# Substitutions in a minibinder against a LysM domain-containing protein

The target is a LysM peptidoglycan-binding domain-containing protein from Mordavella massiliensis, possibly one domain of it: MIESSQSVQAQDPDTAAGTQKFYKSIEIGSGDTLWDLAESYTEGTDISIQEYVCDLMDINQLENDLIHEGQYLTVVYYR

The starting design is an 84-residue minibinder: NNEDSGDFTMDAEVEPLGDNVYRVKIEVEDSKGNVTYLEVEIDLGELDDDEIMSMLEKEVSKLKSKKARKAGRNMVRAIVRDLR

The two are predicted to dock like this:
Amino acid sequence: MIESSQSVQAQDPDTAAGTQKFYKSIEIGSGDTLWDLAESYTEGTDISIQEYVCDLMDINQLENDLIHEGQYLTVVYYR
Amino acid sequence: NNEDSGDFTMDAEVEPLGDNVYRVKIEVEDSKGNVTYLEVEIDLGELDDDEIMSMLEKEVSKLKSKKARKAGRNMVRAIVRDLR
Repeated sequence: MIESSQSVQAQDPDTAAGTQKFYKSIEIGSGDTLWDLAESYTEGTDISIQEYVCDLMDINQLENDLIHEGQYLTVVYYR
Repeated sequence: NNEDSGDFTMDAEVEPLGDNVYRVKIEVEDSKGNVTYLEVEIDLGELDDDEIMSMLEKEVSKLKSKKARKAGRNMVRAIVRDLR
């Protein structure tokens, strides 16, 4: 039994992906930057890295884009 | 001080239920493996932002760790901002 067409129909991440919003709190490690986090969490989305950095700064009440080891940061991601 | 000695993980999800109703789920796991589940349904047609903040902050205040409560307040702030 070959069901290749069903798997294609059931799983299309192209246009429907990212409709569910998720939040998590992460602990910042040595060498982490907002820009690296933004690159990671916007992968596969239409959200720009700059826009995401600005969103994180607003969510976490950051005055600049500097973050520090041991700090907890709320991030948003989509699936 | 065991309250501040362990790391934790915290994850949240907002599920739209239709008609301006949302389910907020927050899961917190401490370093000992204890899991706390916080869940609230929010009707934007019935509640203003202050009431929503109060409901979610009440759930977050149940967390034992000072760090977890602070992270939870940030997370609640983010969720309420996004619901608007």

The site comprises target strand residues Lys21 to Ser25, Glu27, Gly70, Tyr72 to Thr74, Val76 and Tyr77, helical residues Asp58 to Asn60, and loop residues Gln20 and Gln61. In the starting design, Met10 and Ala12 of the binder's first strand form backbone hydrogen bonds with target Ser25 and Tyr23. The binder's second helix packs against Tyr23 and its neighbors, while its Arg81 and Asp82 form salt bridges with target Asp58 and Lys21.

All structures and binding effects described here are computed, and none has been measured. Each candidate is made from, and compared with, the best design so far.

## 1. Glutamate 3 to asparagine

Changing binder glutamate 3 to asparagine is predicted to be neutral. Neither side chain makes lasting contact with the target from this loop, and the starting design is retained.

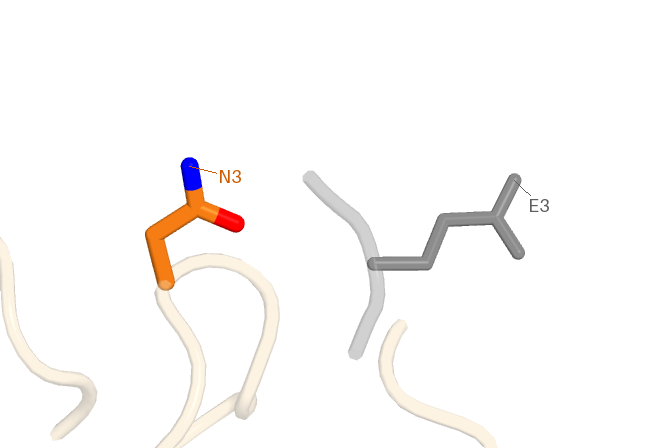
Glutamate 3 to asparagine, with the old binder laid onto the new pose, the old side chain gray and the new one orange; target residues, blue in these close-ups, are too distant to appear. Throughout, dashed lines are the polar contacts of just the one model drawn; some don't hold up in repeat predictions, and the text doesn't count them.

## 2. Phenylalanine 8 to tryptophan

Substituting binder phenylalanine 8 to tryptophan has a neutral predicted effect. The larger ring still packs against target Tyr72 and adds a hydrogen bond to it. Binder Glu13 also engages target Gln20, but binder Arg77 loses its hydrogen bond to the backbone of target Ile59. These changes may offset each other, and Phe8 stays.

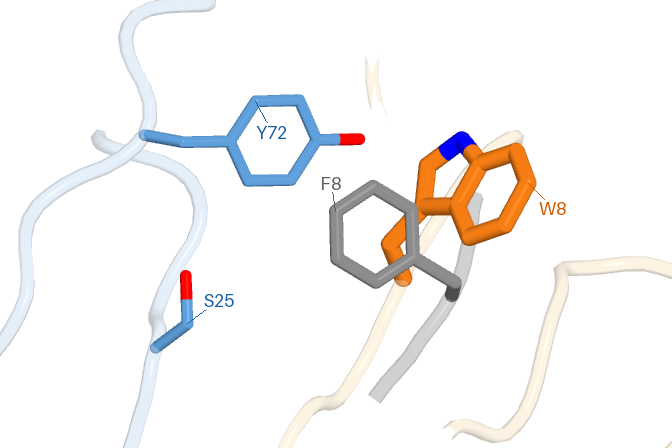
Phenylalanine 8 to tryptophan, with target Ser25 and Tyr72.

## 3. Isoleucine 79 to phenylalanine

Isoleucine 79 to phenylalanine, in the binder's second helix, is predicted to be deleterious. Both side chains rest on target Tyr23, but binder Ala12 now loses its own packing against that ring. A new hydrogen bond from binder Arg77 to target Gln61 does not compensate. Phenylalanine may be too bulky for the space, and Ile79 is kept.

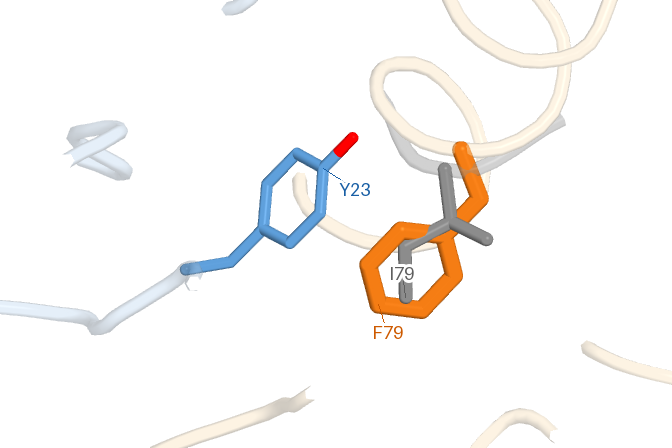
Isoleucine 79 to phenylalanine, with target Tyr23.

## 4. Aspartate 11 to tyrosine

Aspartate 11 to tyrosine, in the binder's first strand, is predicted to be neutral. Aspartate only grazes target Tyr23, Lys24 and Tyr77, whereas tyrosine packs against Lys24. That packing alone appears insufficient, and the substitution is not adopted.

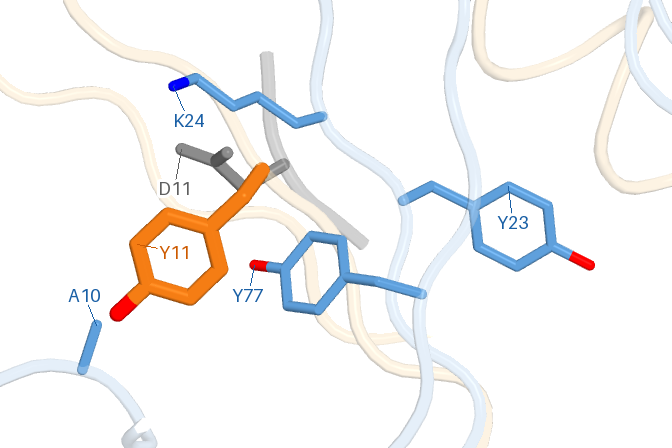
Aspartate 11 to tyrosine, with target Ala10, Tyr23, Lys24 and Tyr77.

## 5. Valine 14 to alanine

The prediction for binder valine 14 to alanine is neutral. Both residues sit at the fringe of target Gln20, Lys21 and Tyr23, so trimming this strand side chain removes little contact. The salt bridge from binder Arg81 to target Asp58 disappears without evident cost. The starting design remains in place.

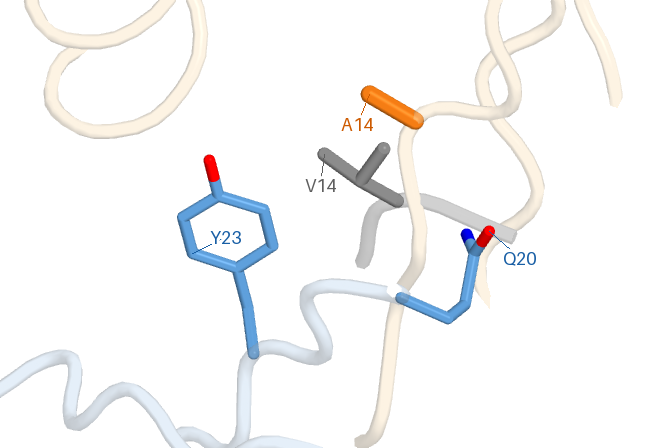
Valine 14 to alanine, with target Gln20 and Tyr23.

## 6. Arginine 81 to lysine

Arginine 81 to lysine, in the binder's second helix, is predicted to be neutral. Lysine preserves the positive charge and the salt bridge with target Asp58, and binder Arg77 gains packing against target Ile59. Either basic residue seems to serve, and Arg81 stays.

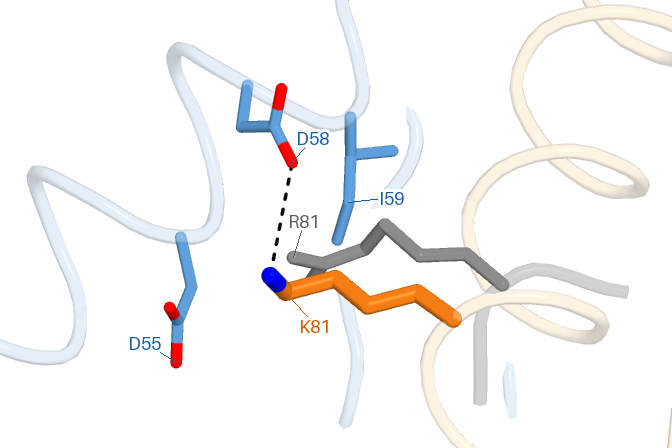
Arginine 81 to lysine, with target Asp55, Asp58 and Ile59.

## 7. Isoleucine 79 to serine

Changing binder isoleucine 79 to serine is predicted to be strongly deleterious. No reliable bound arrangement emerges, so the new contacts cannot be described. Small, polar serine presumably cannot replace isoleucine's hydrophobic packing on target Tyr23. Together with the phenylalanine result, this suggests a need for a nonpolar side chain of moderate size. Ile79 is retained.

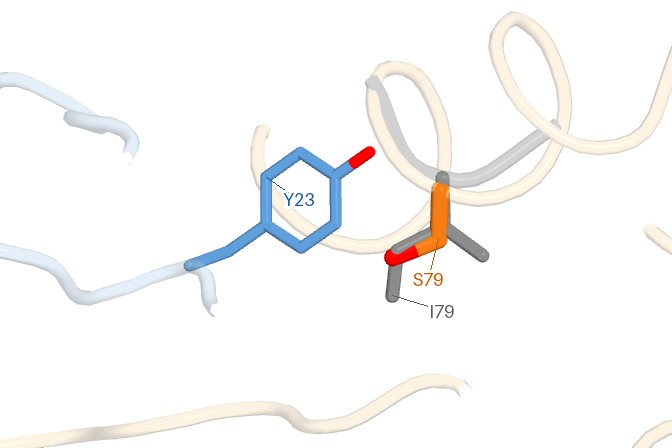
Isoleucine 79 to serine, with target Tyr23.

## 8. Aspartate 11 to glutamate

Binder aspartate 11 to glutamate is predicted to be beneficial. Where aspartate made only glancing contact, glutamate packs against target Lys24 and hydrogen-bonds to target Tyr77. Its extra methylene plausibly brings the carboxylate within reach.

Elsewhere, binder Glu13 packs on and hydrogen-bonds to target Gln20, and binder Asn74 bonds to the backbone of target Tyr72, although binder Arg77 releases the backbone of target Ile59. This candidate becomes the best design so far.

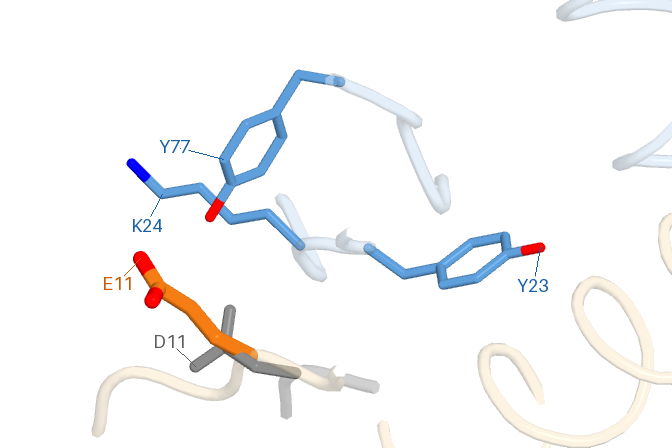
Aspartate 11 to glutamate, with target Tyr23, Lys24 and Tyr77.

## 9. Asparagine 2 to arginine

Asparagine 2 to arginine, in the binder's N-terminal loop, has a neutral predicted effect. Asparagine touches target Gly29 in the Glu11 design, whereas arginine finds no stable partner. That peripheral contact seems dispensable, and the substitution is not adopted.

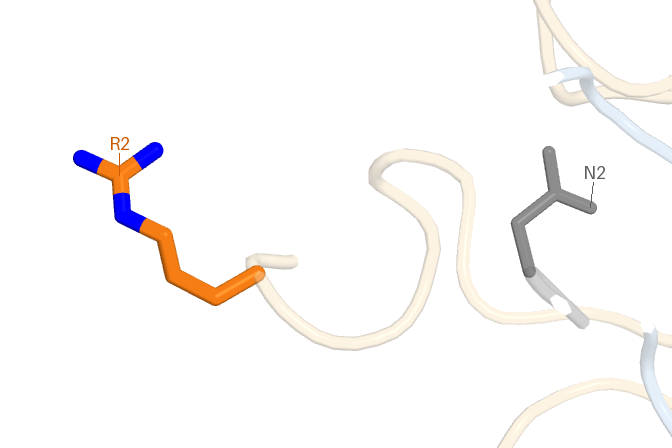
Asparagine 2 to arginine, with the old binder laid onto the new pose and no target residue near enough to show.

## 10. Phenylalanine 8 to tryptophan

With Glu11 present, binder phenylalanine 8 to tryptophan is again predicted to be neutral. Tryptophan packs on target Tyr72 as phenylalanine does, this time without a hydrogen bond. Either aromatic ring appears adequate, and Phe8 stays.

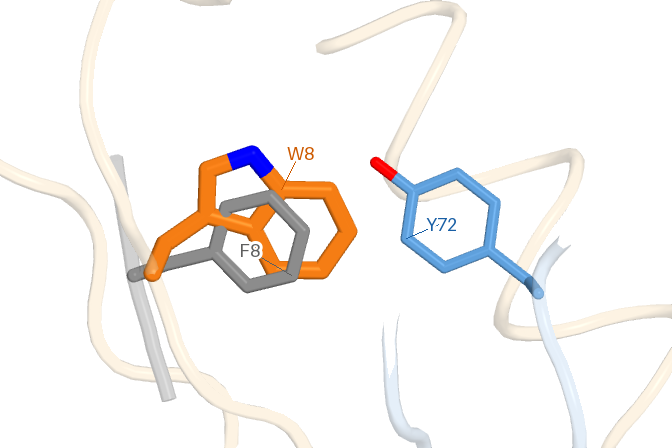
Phenylalanine 8 to tryptophan, with target Tyr72.

## 11. Glutamate 11 to lysine

Binder glutamate 11 to lysine is predicted to be deleterious. Lysine still packs on target Lys24 but lacks the hydrogen bond to target Tyr77. The binder shifts, gaining some helix contacts while its Met10 loses packing on target Ser25 and its Glu13 leaves target Gln20. Placing a positive charge beside Lys24 may contribute to the penalty. Glu11 is kept.

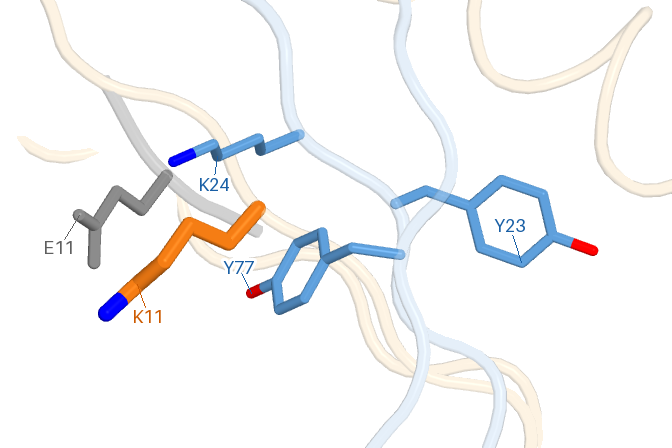
Glutamate 11 to lysine, with target Tyr23, Lys24 and Tyr77.

## 12. Glutamate 11 to glutamine

The predicted effect of binder glutamate 11 to glutamine is deleterious. Despite its similar length, glutamine only brushes target Tyr23, Lys24 and Tyr77. The binder again moves: its Val14 loses backbone pairing with target Lys21 and packing on Tyr23, and its Asp7 approaches the like-charged target Glu27. Backbone hydrogen bonds gained elsewhere do not make up the difference.

Across the variants, position 11 appears to favor both reach and negative charge, since aspartate has only the charge and tyrosine, lysine and glutamine only the reach. Glu11 stays.

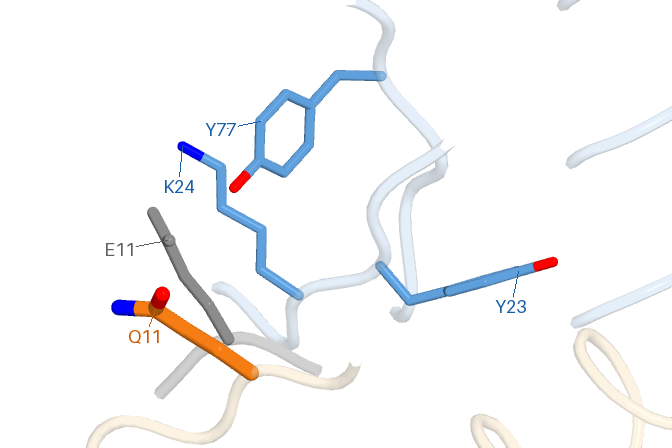
Glutamate 11 to glutamine, with target Tyr23, Lys24 and Tyr77.

## 13. Valine 14 to alanine

In the Glu11 design, binder valine 14 to alanine is predicted to be beneficial. Alanine keeps the backbone pairing with target Lys21 but gives up valine's backbone hydrogen bond to target Gln20 and its packing on target Tyr23. These contacts do not explain the gain. The same substitution was neutral in the starting design, where this position lay only loosely against the target, so its effect seems to depend on context. Ala14 is carried forward with Glu11.

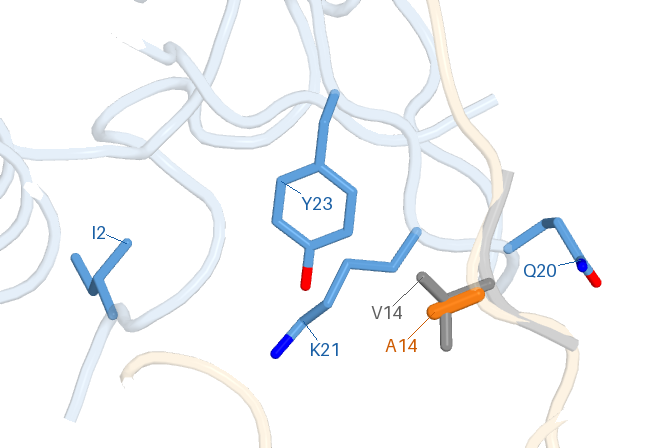
Valine 14 to alanine, with target Ile2, Gln20, Lys21 and Tyr23.

## 14. Asparagine 74 to glutamine

Asparagine 74 to glutamine, in the binder's second helix, is predicted to be beneficial. Asparagine packs on target Tyr72 and hydrogen-bonds to its backbone and to the side chain and backbone of target Thr74. Glutamine gives up the Tyr72 backbone bond, keeps the rest, and adds a hydrogen bond to target Asn60 and packing on target Leu73. The longer amide probably spans this polar patch more fully.

Binder Ala12 and Arg81 also gain packing on target Tyr23 and Asp58, respectively. Gln74 joins the best design so far.

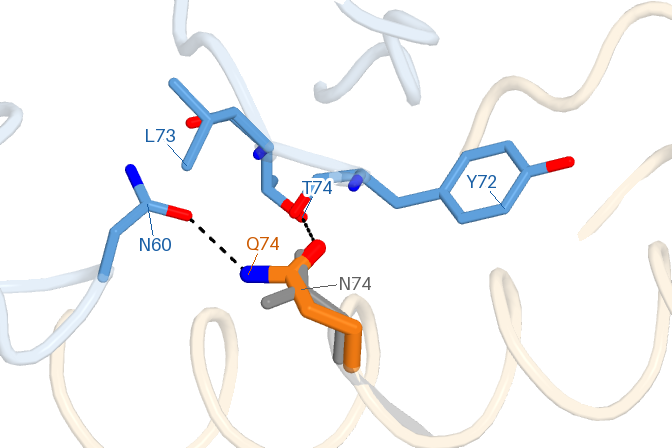
Asparagine 74 to glutamine, with target Asn60, Tyr72, Leu73 and Thr74.

## 15. Aspartate 82 to serine

The prediction for binder aspartate 82 to serine is neutral. This helix position loses its salt bridge with target Lys21 and its packing on target Ile59. Serine still packs on and hydrogen-bonds to target Tyr23, and a backbone hydrogen bond now links it to Lys21. The charge therefore seems replaceable, but Asp82 is retained.

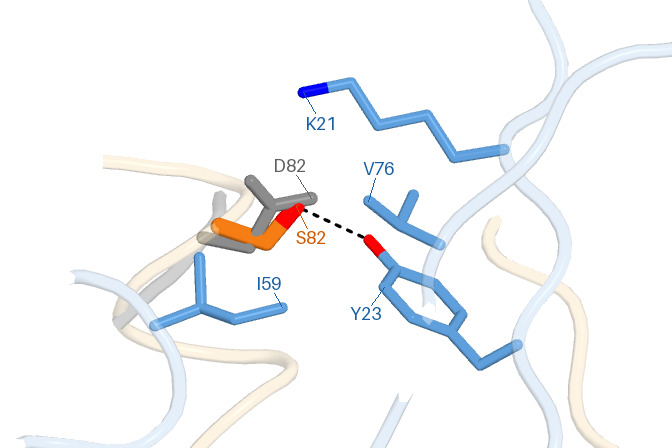
Aspartate 82 to serine, with target Lys21, Tyr23, Ile59 and Val76.

## 16. Glutamate 13 to proline

Glutamate 13 to proline, in the binder's first strand, is predicted to be deleterious. Proline keeps the packing on target Phe22 and touches target Gln20, but glutamate's hydrogen bond to Gln20 is gone. Binder Ala14 gains packing on target Tyr23 while Ala12 loses it, and binder Arg77 and Arg81 lose packing on target Gln61 and Asp58. With its constrained backbone and missing amide hydrogen, proline may distort the pairing strand. Glu13 is kept.

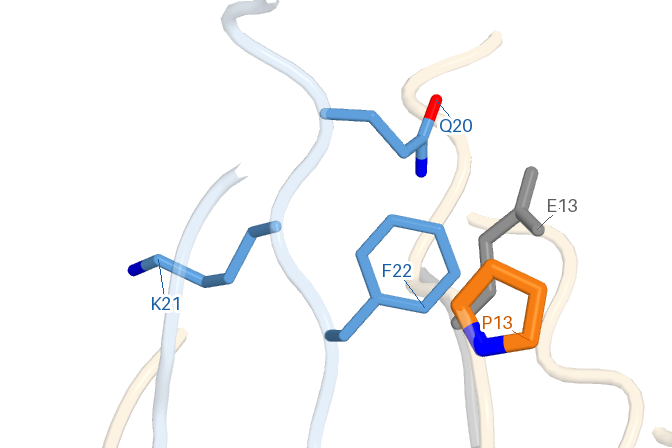
Glutamate 13 to proline, with target Gln20, Lys21 and Phe22.

## 17. Serine 31 to alanine

Binder serine 31 to alanine is predicted to be neutral. This loop position has no persistent target contact with either residue, and Ser31 stays.

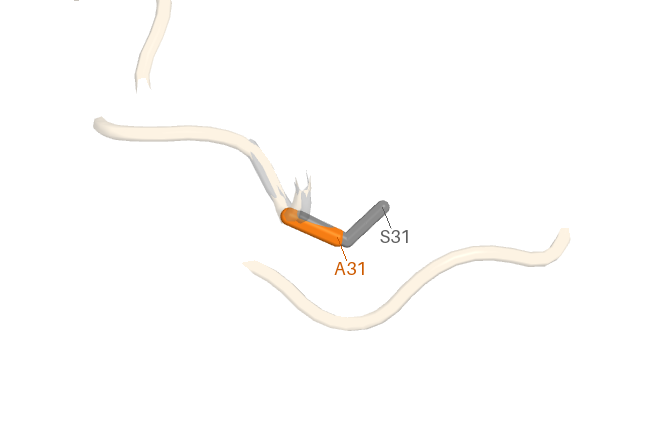
Serine 31 to alanine, with no target residue near enough to show.

## 18. Glutamate 15 to glutamine

Glutamate 15 to glutamine, in the binder's first strand, has a neutral predicted effect. Both residues only skim target Gln20, so the charge probably matters little. The substitution is not adopted.

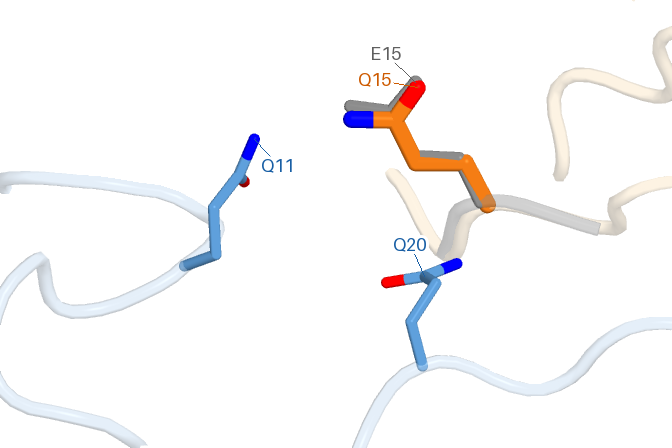
Glutamate 15 to glutamine, with the old binder laid onto the new pose, beside target Gln11 and Gln20.

## 19. Lysine 70 to arginine

Lysine 70 to arginine, in the binder's second helix, is predicted to be neutral. Both long, basic side chains pack against target Tyr72 and appear interchangeable. Lys70 is retained.

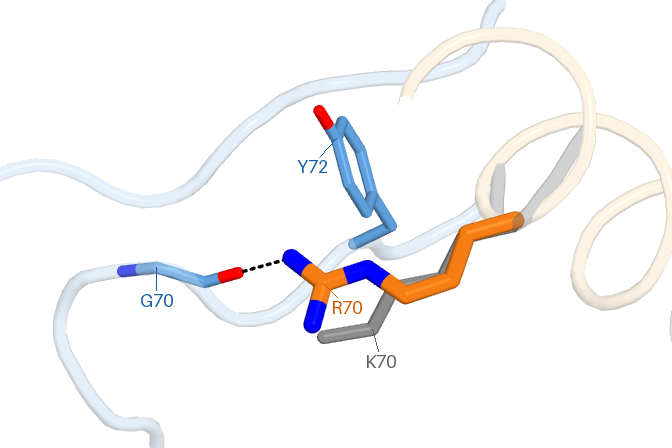
Lysine 70 to arginine, with target Gly70 and Tyr72.

## The final design

The best design overall is candidate 14, which combines aspartate 11 to glutamate, valine 14 to alanine and asparagine 74 to glutamine. It is predicted to bind far better than the starting design, and its interface is modelled with confidence.

Its sequence is: NNEDSGDFTMEAEAEPLGDNVYRVKIEVEDSKGNVTYLEVEIDLGELDDDEIMSMLEKEVSKLKSKKARKAGRQMVRAIVRDLR

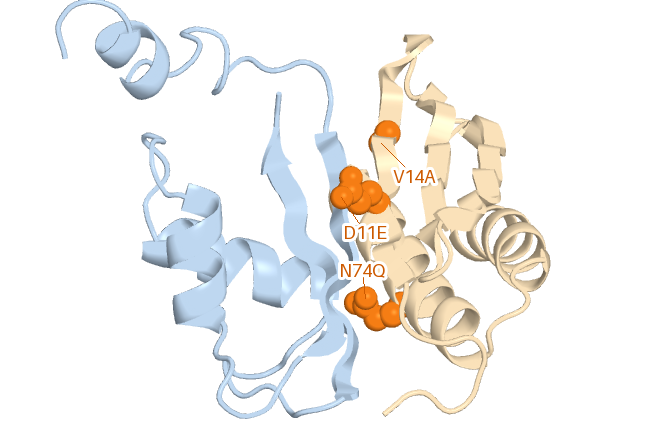
The final complex, with the target pale blue, the binder pale orange and the side chains that differ from the start as orange spheres.

## What this target wants from a binder

The predictions favor a binder strand that pairs through positions 10, 12 and 14 with the backbone of target Ser25, Tyr23 and Lys21. Binder position 11 does best as glutamate, a long acidic residue beside target Lys24, although its hydrogen bond to target Tyr77 is absent from the final model. With Glu11 present, alanine is favored over valine at position 14.

On the binder's helix, Met75, Ile79 and Asp82 cover target Tyr23, and position 79 favors a medium-sized hydrophobic side chain. Position 74 favors glutamine, whose amide bridges target Asn60 and Thr74. Other binder positions are more permissive: phenylalanine or tryptophan at 8 and lysine or arginine at 70 against target Tyr72, either basic residue at 81 opposite target Asp58, and aspartate or serine at 82.

The predictions argue against proline at binder position 13, lysine or glutamine in place of Glu11, and phenylalanine or especially serine at 79. The substitutions tried at peripheral positions 2, 3, 15 and 31 offer no predicted gain.